A minibinder against anaphase-promoting complex subunit 10-like

A tryptophan on a short strand was the landmark of this binding site, with a loop tyrosine to one side and a patch of acidic residues and lysines to the other. The target was anaphase-promoting complex subunit 10-like from Palaemonidae, possibly just one domain of the protein, and the binder was 74 residues long. Every structure and every effect on binding described here came from computation, and none was measured.

Target sequence: MTSLSSSELPGEDQDKFDVGKDAVWSVSSYQEGYGVEELTDPSLHTYWKSSGPLPHQVNIQFKKKTTLDDVWLYVDCNMDKANTPSKVAIRCGRDFNHLQEVKVVNLPKPTGWVLIPLYDPEGKYIKAKVLQIAVLSVLGIGRNACIRCIKVHSPAESNNDAIEA

Starting binder: MKKYHIRIGPSYLELMREVVREHPELAERWAAFERALRRSGRGGVYVSSSSFPSDAEAEEGLALLQEIRRLLAQ

In silico complex, binder last:
């Protein structure tokens, strides 16, 4: 169980670097007015909403090979009901044609920030140039998903944050 | 055509501009792409397929992004 309250960590980032801020983000589908840029907006009033069939994908391309620590998702079944993701896969690789599935997470009743730690089979940090968050299912009988925010962090290992510092 | 919506972080955008400066053959395509970008108060930019006058131009915008990504991977 990786769910945490919305008030604890991403709004209070102290020891980790936000590597998603400078990346390129795209989505497999969207509804007009509810596009990919909503995922990087810290306002929890806004959201991305998909429009195509499952599975839905959020695709993140970093500037360079990046050490990853975790992903945070803001998903809330009290707000988004049937459109709330209920199962997600995290995939990483060198490009979107060479992805490895790192983790699959079930979210039966998510209510805010969900922390998804990332590690390889040996328990070491993942290094990747691309990250995919795939919504495999939603709570309802529909197919569209809402996610209100995604944050992606590197550990305090500095070369991800410094643009040639 | 398949609709798309892409957000480009501020430092990634600067890398793309550097690629275009080093590859002048991309300049006309880049100028068209840049006209479709929208700014936000968060330092990034966004583009969607609906930001272009036609599906053909939207497809060209996506192709340009893919070309720039390929060049950055070298």
């Amino acid at each position: 169980m990786t769910s945490l309250s919305s008030s604890e960590l991403p709004g209070e980032d102290q020891d980790k670097f936000d590597v998603g801020k400078d990346a390129v983000w795209s989505v497999s589908s969207y509804q007009e007015g509810y596009g990919v840029e909503e995922l990087t907006d810290p306002s929890l009033h806004t959201y991305w909403k998909s429009s195509g069939p499952l599975p839905h994908q959020v695709n993140i391309q970093f500037k360079k090979k990046t050490t990853l620590d975790d992903v945070w998702l803001y998903v809330d079944c009290n707000m988004d009901k049937a459109n709330t993701p209920s199962k997600v896969a995290i995939r990483c690789g060198r490009d979107f044609n060479h992805l490895q599935e790192v983790k699959v997470v079930n979210l039966p009743k998510p209510t805010g920030w969900v922390l998804i730690p990332l590690y390889d089979p040996e328990g070491k940090y993942i290094k990747a140039k691309v990250l995919q968050i795939a919504v495999l299912s939603v709570l309802g009988i529909g197919r569209n998903a809402c996610i209100r925010c995604i944050k992606v962090h590197s550990p305090a290992e500095s070369n991800n944050d410094a643009i040639e510092a | 055509m398949k609709k798309y919506h892409i957000r480009i972080g501020p430092s990634y955008l600067e890398l793309m501009r550097e690629v275009v400066r080093e590859h002048p053959e991309l300049a006309e395509r880049w100028a068209a792409f840049e006209r479709a970008l929208r700014r936000s108060g968060r330092g990034g930019v966004y583009v969607s397929s609906s930001s272009f006058p036609s599906d053909a131009e939207a497809e060209e915008g996506l192709a340009l992004l893919q070309e720039i990504r390929r060049l950055l991977a070298q």

In the starting model, the binder's first strand ran along the target, with backbone hydrogen bonds from binder Arg7 to target Trp25 and from binder Gly9 to target Ala23. The following helix lay against target Asp22 and Lys63. Each variant carried two binder mutations and was compared with the template, meaning the best design up to that point.

Variant 1. The first strand received p.Tyr4Ile and p.Arg7Ile. Tyr4 had only grazed target Tyr30, whereas Arg7 had lain against target Trp25, Glu37 and Thr40 and hydrogen-bonded to Thr40 and the Lys21 backbone. Predicted affinity decreased. The binder moved to another surface, with Ile7 against target Val105, Val114 and Ile116, and Ile4 against target Pro10 and Trp72. Isoleucine cannot make arginine's side-chain hydrogen bonds, which may have loosened the original placement.

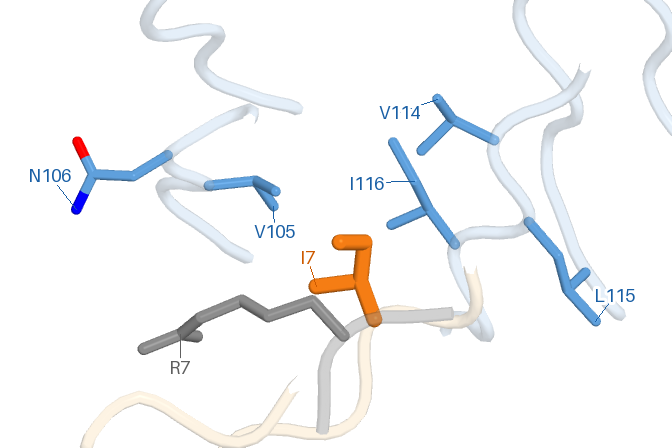
The p.Arg7Ile mutation near target Val105, Val114 and Ile116, with the template superposed on the variant; the old side chain is gray, the new one orange and target residues blue. In every panel, a dashed line is a polar contact in that particular model; the text goes by what most predictions agree on, which may be fewer bonds.

Variant 2. In the same strand, p.Lys2Thr was paired with p.His5Phe. Lys2 had brushed target Ser28, and His5 had rested on target Tyr30, Gly35 and Val36 while hydrogen-bonding to Glu37. The pair was predicted to be strongly deleterious. Thr2 made no lasting contact. Phe5 kept histidine's neighbors but lost the hydrogen bond, and binder Arg7 and Tyr12 each lost some packing. A larger, nonpolar ring may have disturbed how the strand sat.

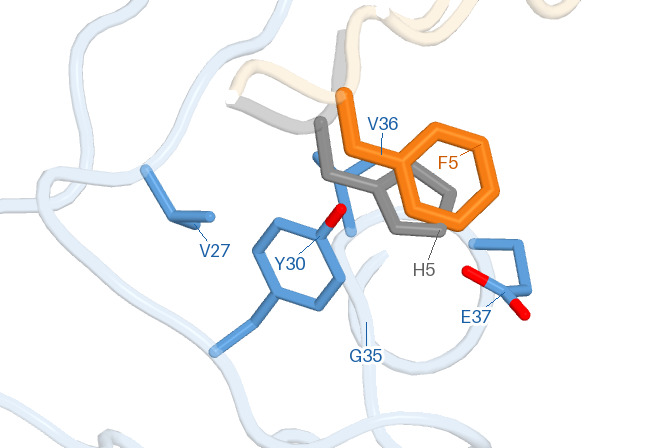
The p.His5Phe mutation among target Tyr30, Gly35, Val36 and Glu37.

Variant 3. Next came p.Ser11Glu in the first helix and p.Ser49Ala in a loop. Ser11 had hydrogen-bonded to target Asp22 and Lys63, while Ser49 had hardly reached target Tyr30. A large predicted loss followed. Glu11 formed a salt bridge with Lys63 but also brought its negative charge close to Asp22, a repulsion that plausibly outweighed the bridge. Ala49 had no stable contact, and binder Lys3 came off Tyr30.

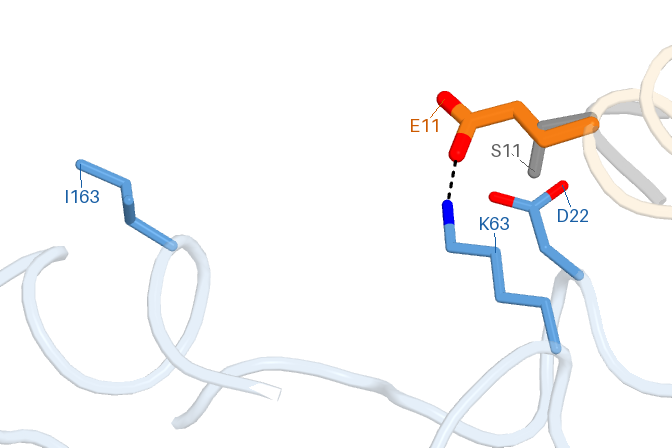
The p.Ser11Glu mutation beside target Asp22 and Lys63.

Variant 4. The mutations were p.Ile8Val in the first strand and p.Arg42Thr in a loop. Ile8 had leaned on target Val24, and Arg42 had formed a salt bridge with target Asp41 while lying against Pro42. Predicted binding was weaker. Val8 still met Val24, but Thr42 offered only a hydrogen bond to target Thr40. The missing salt bridge was a likely cost, although the smaller valine could have contributed.

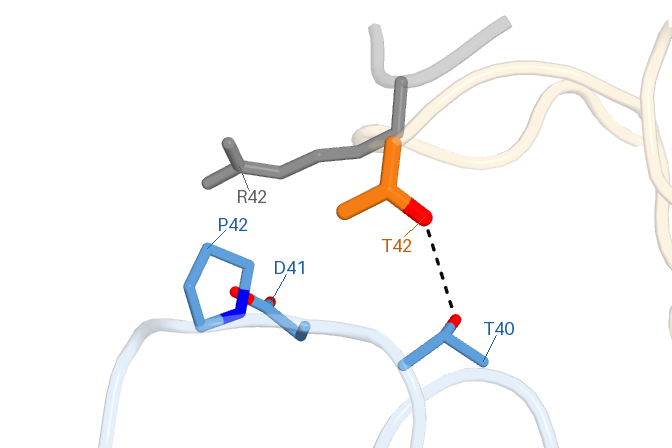
The p.Arg42Thr mutation near target Thr40, Asp41 and Pro42.

Variant 5. Here p.Tyr4Trp accompanied p.Pro10Asp, at the start of the first helix. Both old residues had been peripheral, Tyr4 near target Tyr30 and Pro10 near target Lys21 and Asp22. The changes were predicted to destabilize the complex. The new side chains stayed peripheral, but binder Ser11 lost its backbone hydrogen bond to Asp22 and binder Lys3 left Tyr30. Removing the rigid proline may have unsettled the start of the helix.

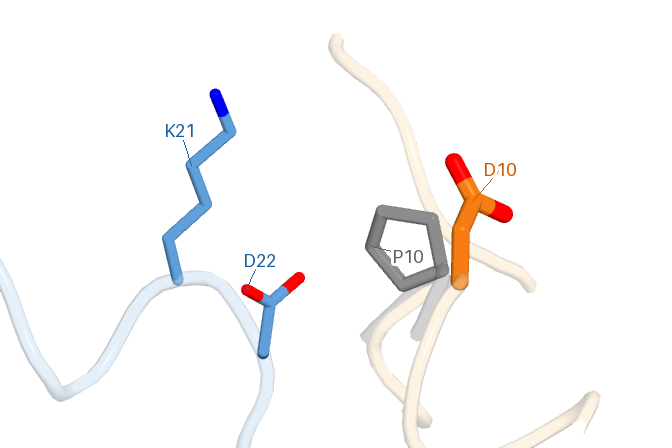
The p.Pro10Asp mutation near target Lys21 and Asp22.

Variant 6. This variant combined p.Arg7Met with p.Gly9Arg. Arg7 in the first strand and Gly9 in the loop after it had made the backbone hydrogen bonds to target Trp25 and Ala23. Predicted affinity fell sharply. The binder relocated, with Met7 against target Val105 and Val114 and Arg9 against target Lys103. Methionine lacks arginine's polar tip, and a long side chain may not have fitted where glycine had been.

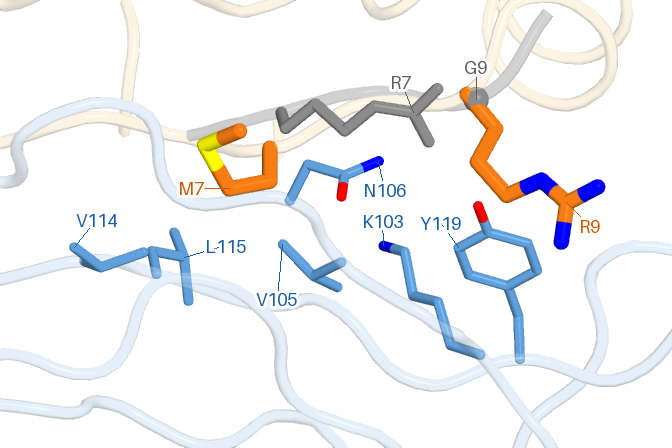
The p.Arg7Met and p.Gly9Arg mutations near target Lys103, Val105 and Val114, with the template superposed on the variant.

Variant 7. The first strand took p.Ile8Leu and the third helix p.Arg69Glu. Ile8 had contacted target Val24, and Arg69 had skimmed target Val24 and Gln61. The result was a predicted loss. Leu8 retained Val24, and both Glu69 and binder Tyr12 engaged Gln61, but binder Arg7 and Tyr46 drew away from target Glu37. As with valine, a similar side chain at position 8 may have shifted the strand subtly.

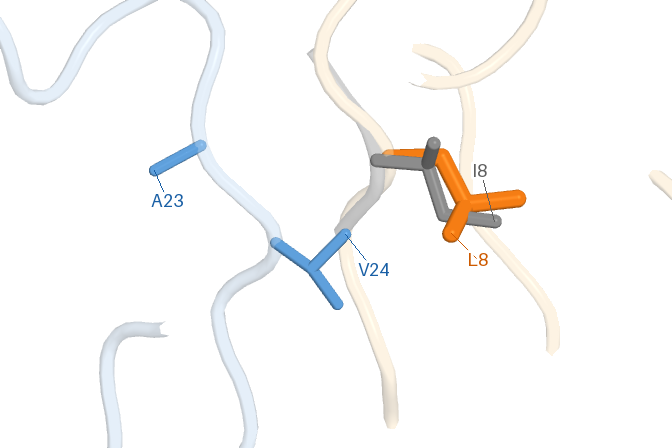
The p.Ile8Leu mutation beside target Ala23 and Val24.

Variant 8. Two adjacent serines at the end of the third strand were changed by p.Ser48Tyr and p.Ser49Thr. Each had made only glancing contact with target Tyr30. Predicted binding was much weaker. The binder could no longer be placed reliably, so no new contacts could be read. Extra bulk might have crowded this edge of the interface or strained the binder's own loop.

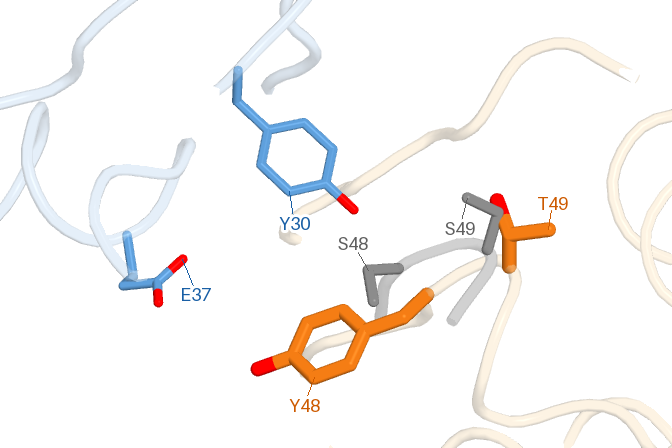
The p.Ser48Tyr and p.Ser49Thr mutations with target Tyr30 and Glu37.

Variant 9. With p.Arg7His came p.Pro10Ala. Arg7 had stretched across target Trp25 and bonded to Thr40 and the Lys21 backbone, while Pro10 had sat at the margin by target Lys21 and Asp22. The combination was predicted to destabilize the complex severely. His7 ended up against target Val105 and Leu107, and Ala10 found no regular partner. Three replacements for Arg7 had now coincided with relocation, suggesting that a long, positively charged side chain helped select the original site.

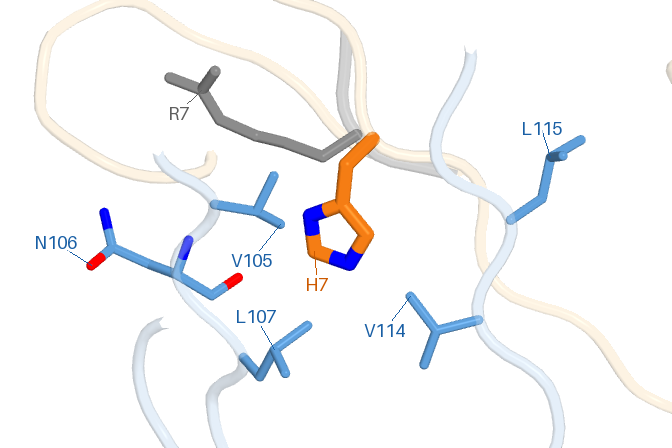
The p.Arg7His mutation near target Val105, Leu107 and Leu115, with the template superposed on the variant.

Variant 10. The pair here was p.Ser11Met in the first helix and p.Ser48Asp in the third strand. Ser11 had bridged target Asp22 and Lys63, and Ser48 had lain at the fringe of target Tyr30. Predicted affinity decreased greatly, and the model settled on no trustworthy placement. Methionine could not have reproduced the hydroxyl's hydrogen bonds, but position 48 had featured in a similar loss, so either mutation might have been responsible.

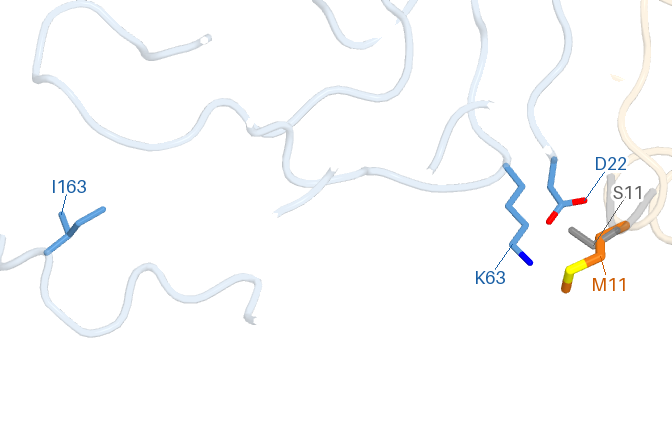
The p.Ser11Met mutation with target Asp22 and Lys63.

Variant 11. In the first strand p.His5Asp was joined by p.Arg69Leu in the third helix. His5 had touched target Tyr30, Gly35 and Val36 and bonded to Glu37, while Arg69 had been loosely near target Val24 and Gln61. Predicted affinity increased, and this variant became the template. Asp5 stayed against Tyr30 and Val36 and hydrogen-bonded to the Val36 backbone, as a short carboxylate can with an exposed amide. Leu69 only grazed Gln61, though it may have suited the nearby Val24 better than a charged residue. Their contributions could not be separated.

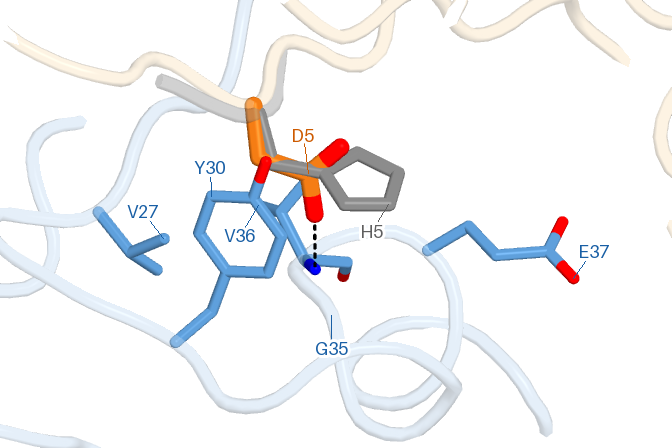
The p.His5Asp mutation among target Tyr30, Gly35, Val36 and Glu37.

Variant 12. The third strand received p.Val45Phe and the third helix p.Leu72Ile. Neither old residue had touched the target consistently. The pair was predicted to be beneficial and was carried into the template. Phe45 remained out of contact and Ile72 just reached target Lys63, while the backbone of binder Ala73 gained a hydrogen bond to target Lys129. These contacts explained little, but altered packing within the binder may have repositioned the helix end.

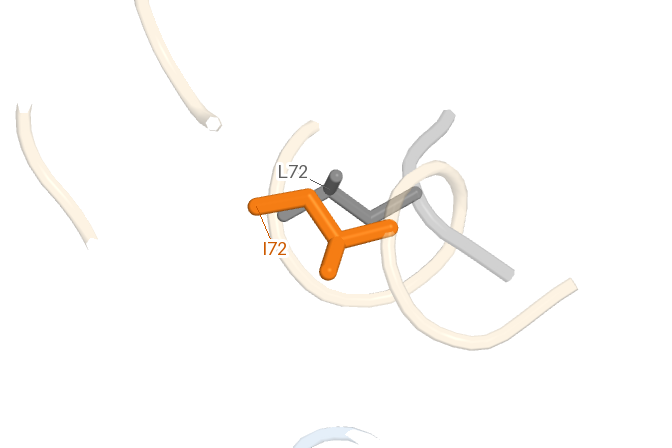
The p.Leu72Ile mutation, with no target residue close enough to be drawn.

Variant 13. This time p.Lys3Arg in the first strand went with p.Leu64Ile in the third helix. Lys3 had rested on target Tyr30, and Leu64 had been clear of the target. The changes were predicted to be neutral, and the template stayed as it was. Arg3 kept Tyr30 and added a salt bridge to target Glu32, while Ile64 remained apart. Water competes well for exposed charges, which may explain why the bridge brought no evident gain.

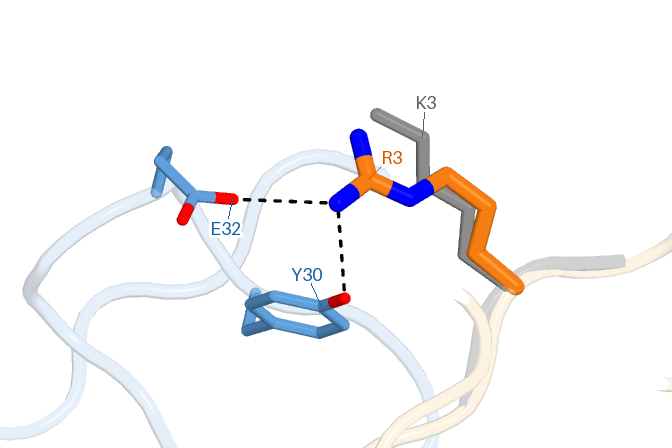
The p.Lys3Arg mutation beside target Tyr30 and Glu32.

Variant 14. Two helix positions turned polar through p.Leu15Asn and p.Ile72His. Leu15 had lain against target Lys63, which Ile72 had touched lightly. The predicted loss was large. Asn15 nearly let go of Lys63, His72 moved against it, and the bond from binder Ala73 to target Lys129 disappeared. Nonpolar side chains probably suited both the lysine's hydrocarbon stem and the binder's own helix packing.

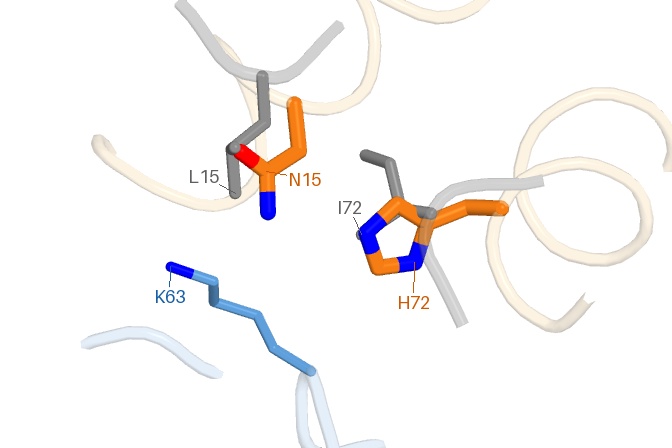
The p.Leu15Asn and p.Ile72His mutations around target Lys63.

Variant 15. The first strand carried p.Lys3Arg again, now with p.Asp5Pro. Both old residues had contacted target Tyr30, and Asp5 had also bonded to the target Val36 backbone. These mutations were predicted to be highly deleterious, and the binder's position became uncertain. Since Arg3 had been tolerated in variant 13, proline was the likelier cause. It has no backbone amide hydrogen, often distorts strands and could not replace the carboxylate.

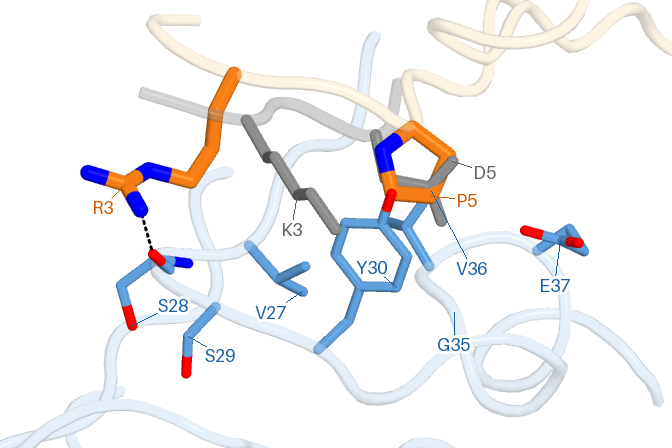
The p.Asp5Pro and p.Lys3Arg mutations with target Tyr30, Val36 and Glu37.

Variant 16. Alongside p.Asp5Gln in the first strand came p.Tyr12Ala in the first helix. Asp5 had engaged target Tyr30 and Val36, while Tyr12 had covered target Ala23, Val24 and Lys63 and bonded to the Lys63 backbone. Predicted binding weakened. Gln5 reproduced the aspartate's contacts, but Ala12 only rested against Lys63. That pointed to the missing tyrosine, whose ring had spanned a small nonpolar patch.

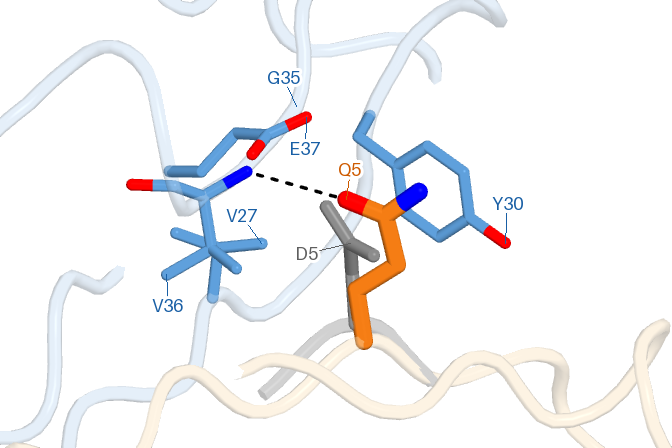
The p.Asp5Gln mutation among target Tyr30, Val36 and Glu37.

Variant 17. The strand mutation p.Arg7Lys was combined with p.Ser11Asn in the first helix. Arg7 had contacted target Lys21, Trp25 and Thr40, and Ser11 had bonded to target Asp22 and Lys63. Predicted affinity went down. Lys7 held the original site and arginine's main contacts, consistent with a preference for length and positive charge. Asn11 kept the backbone bond to Asp22 but lost both side-chain hydrogen bonds, making it the more visible suspect.

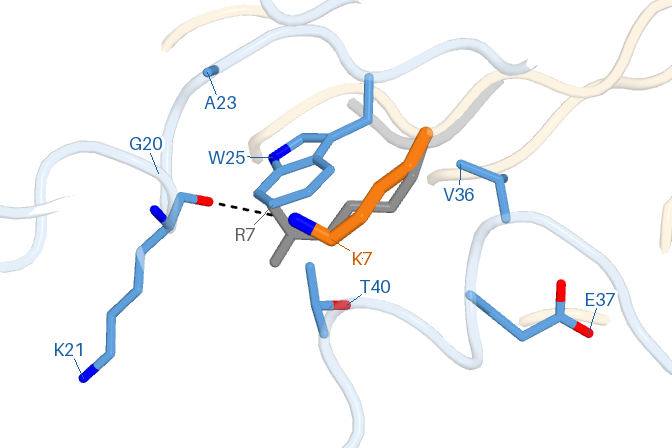
The p.Arg7Lys mutation near target Lys21, Trp25, Val36 and Thr40.

Variant 18. In the first strand and helix, p.Tyr4Phe was paired with p.Ser11Glu. Tyr4 had been marginal at target Tyr30, and Ser11 had linked target Asp22 and Lys63. The variant was predicted to destabilize the complex. Phe4 stayed marginal, while Glu11 again bridged to Lys63 at the price of approaching Asp22. Binder Asp5 also came near the like-charged target Glu37. Serine's small, neutral hydroxyl appeared better suited to sitting between opposite charges.

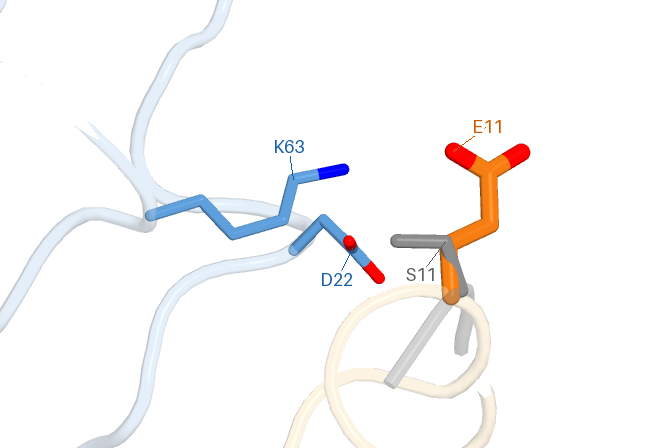
The p.Ser11Glu mutation next to target Asp22 and Lys63.

The best design overall was variant 12, carrying p.His5Asp, p.Val45Phe, p.Arg69Leu and p.Leu72Ile. Its predicted binding was far stronger than that of the starting binder, and its interface was modelled with confidence, with Leu69 now resting against target Val24.

Final binder: MKKYDIRIGPSYLELMREVVREHPELAERWAAFERALRRSGRGGFYVSSSSFPSDAEAEEGLALLQEILRLIAQ

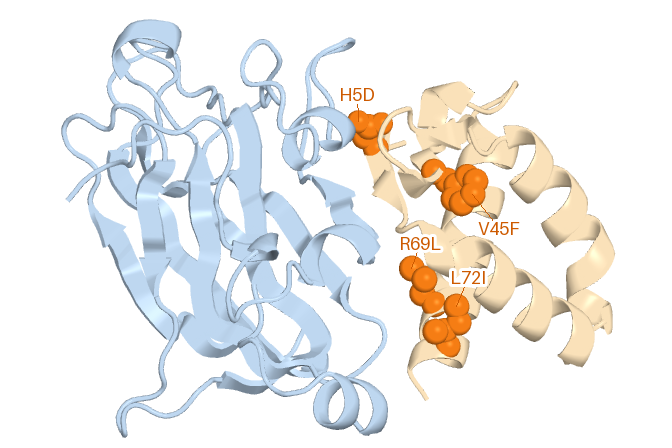
The whole final complex, with the target pale blue, the binder pale orange and side chains that differ from the start shown as orange spheres.

For this target, the predictions favored a binder strand whose backbone paired with target Ala23 and Trp25. At binder position 7 they favored a long, positive side chain, with arginine lying across target Trp25 and reaching the Lys21 backbone. Position 5 suited a compact polar residue able to bond to the target Val36 backbone, and position 11 a serine between target Asp22 and Lys63. Binder Tyr12, Leu15 and Leu69 supplied nonpolar surface around target Val24 and Lys63, and binder Arg42 supplied a charge for target Asp41. The best design also kept Ile8, Gly9 and Pro10, and added Phe45 and Ile72 with little direct contact.

Because mutations came in pairs, these preferences remained inferences. The predictions argued against nonpolar residues or histidine at position 7, phenylalanine or proline at 5, larger or acidic residues at 11, alanine at 12, polar residues at 15 and 72 together, and replacing the serines at 48 and 49. A new salt bridge did not by itself bring a predicted gain, least of all when it placed a like charge beside target Asp22.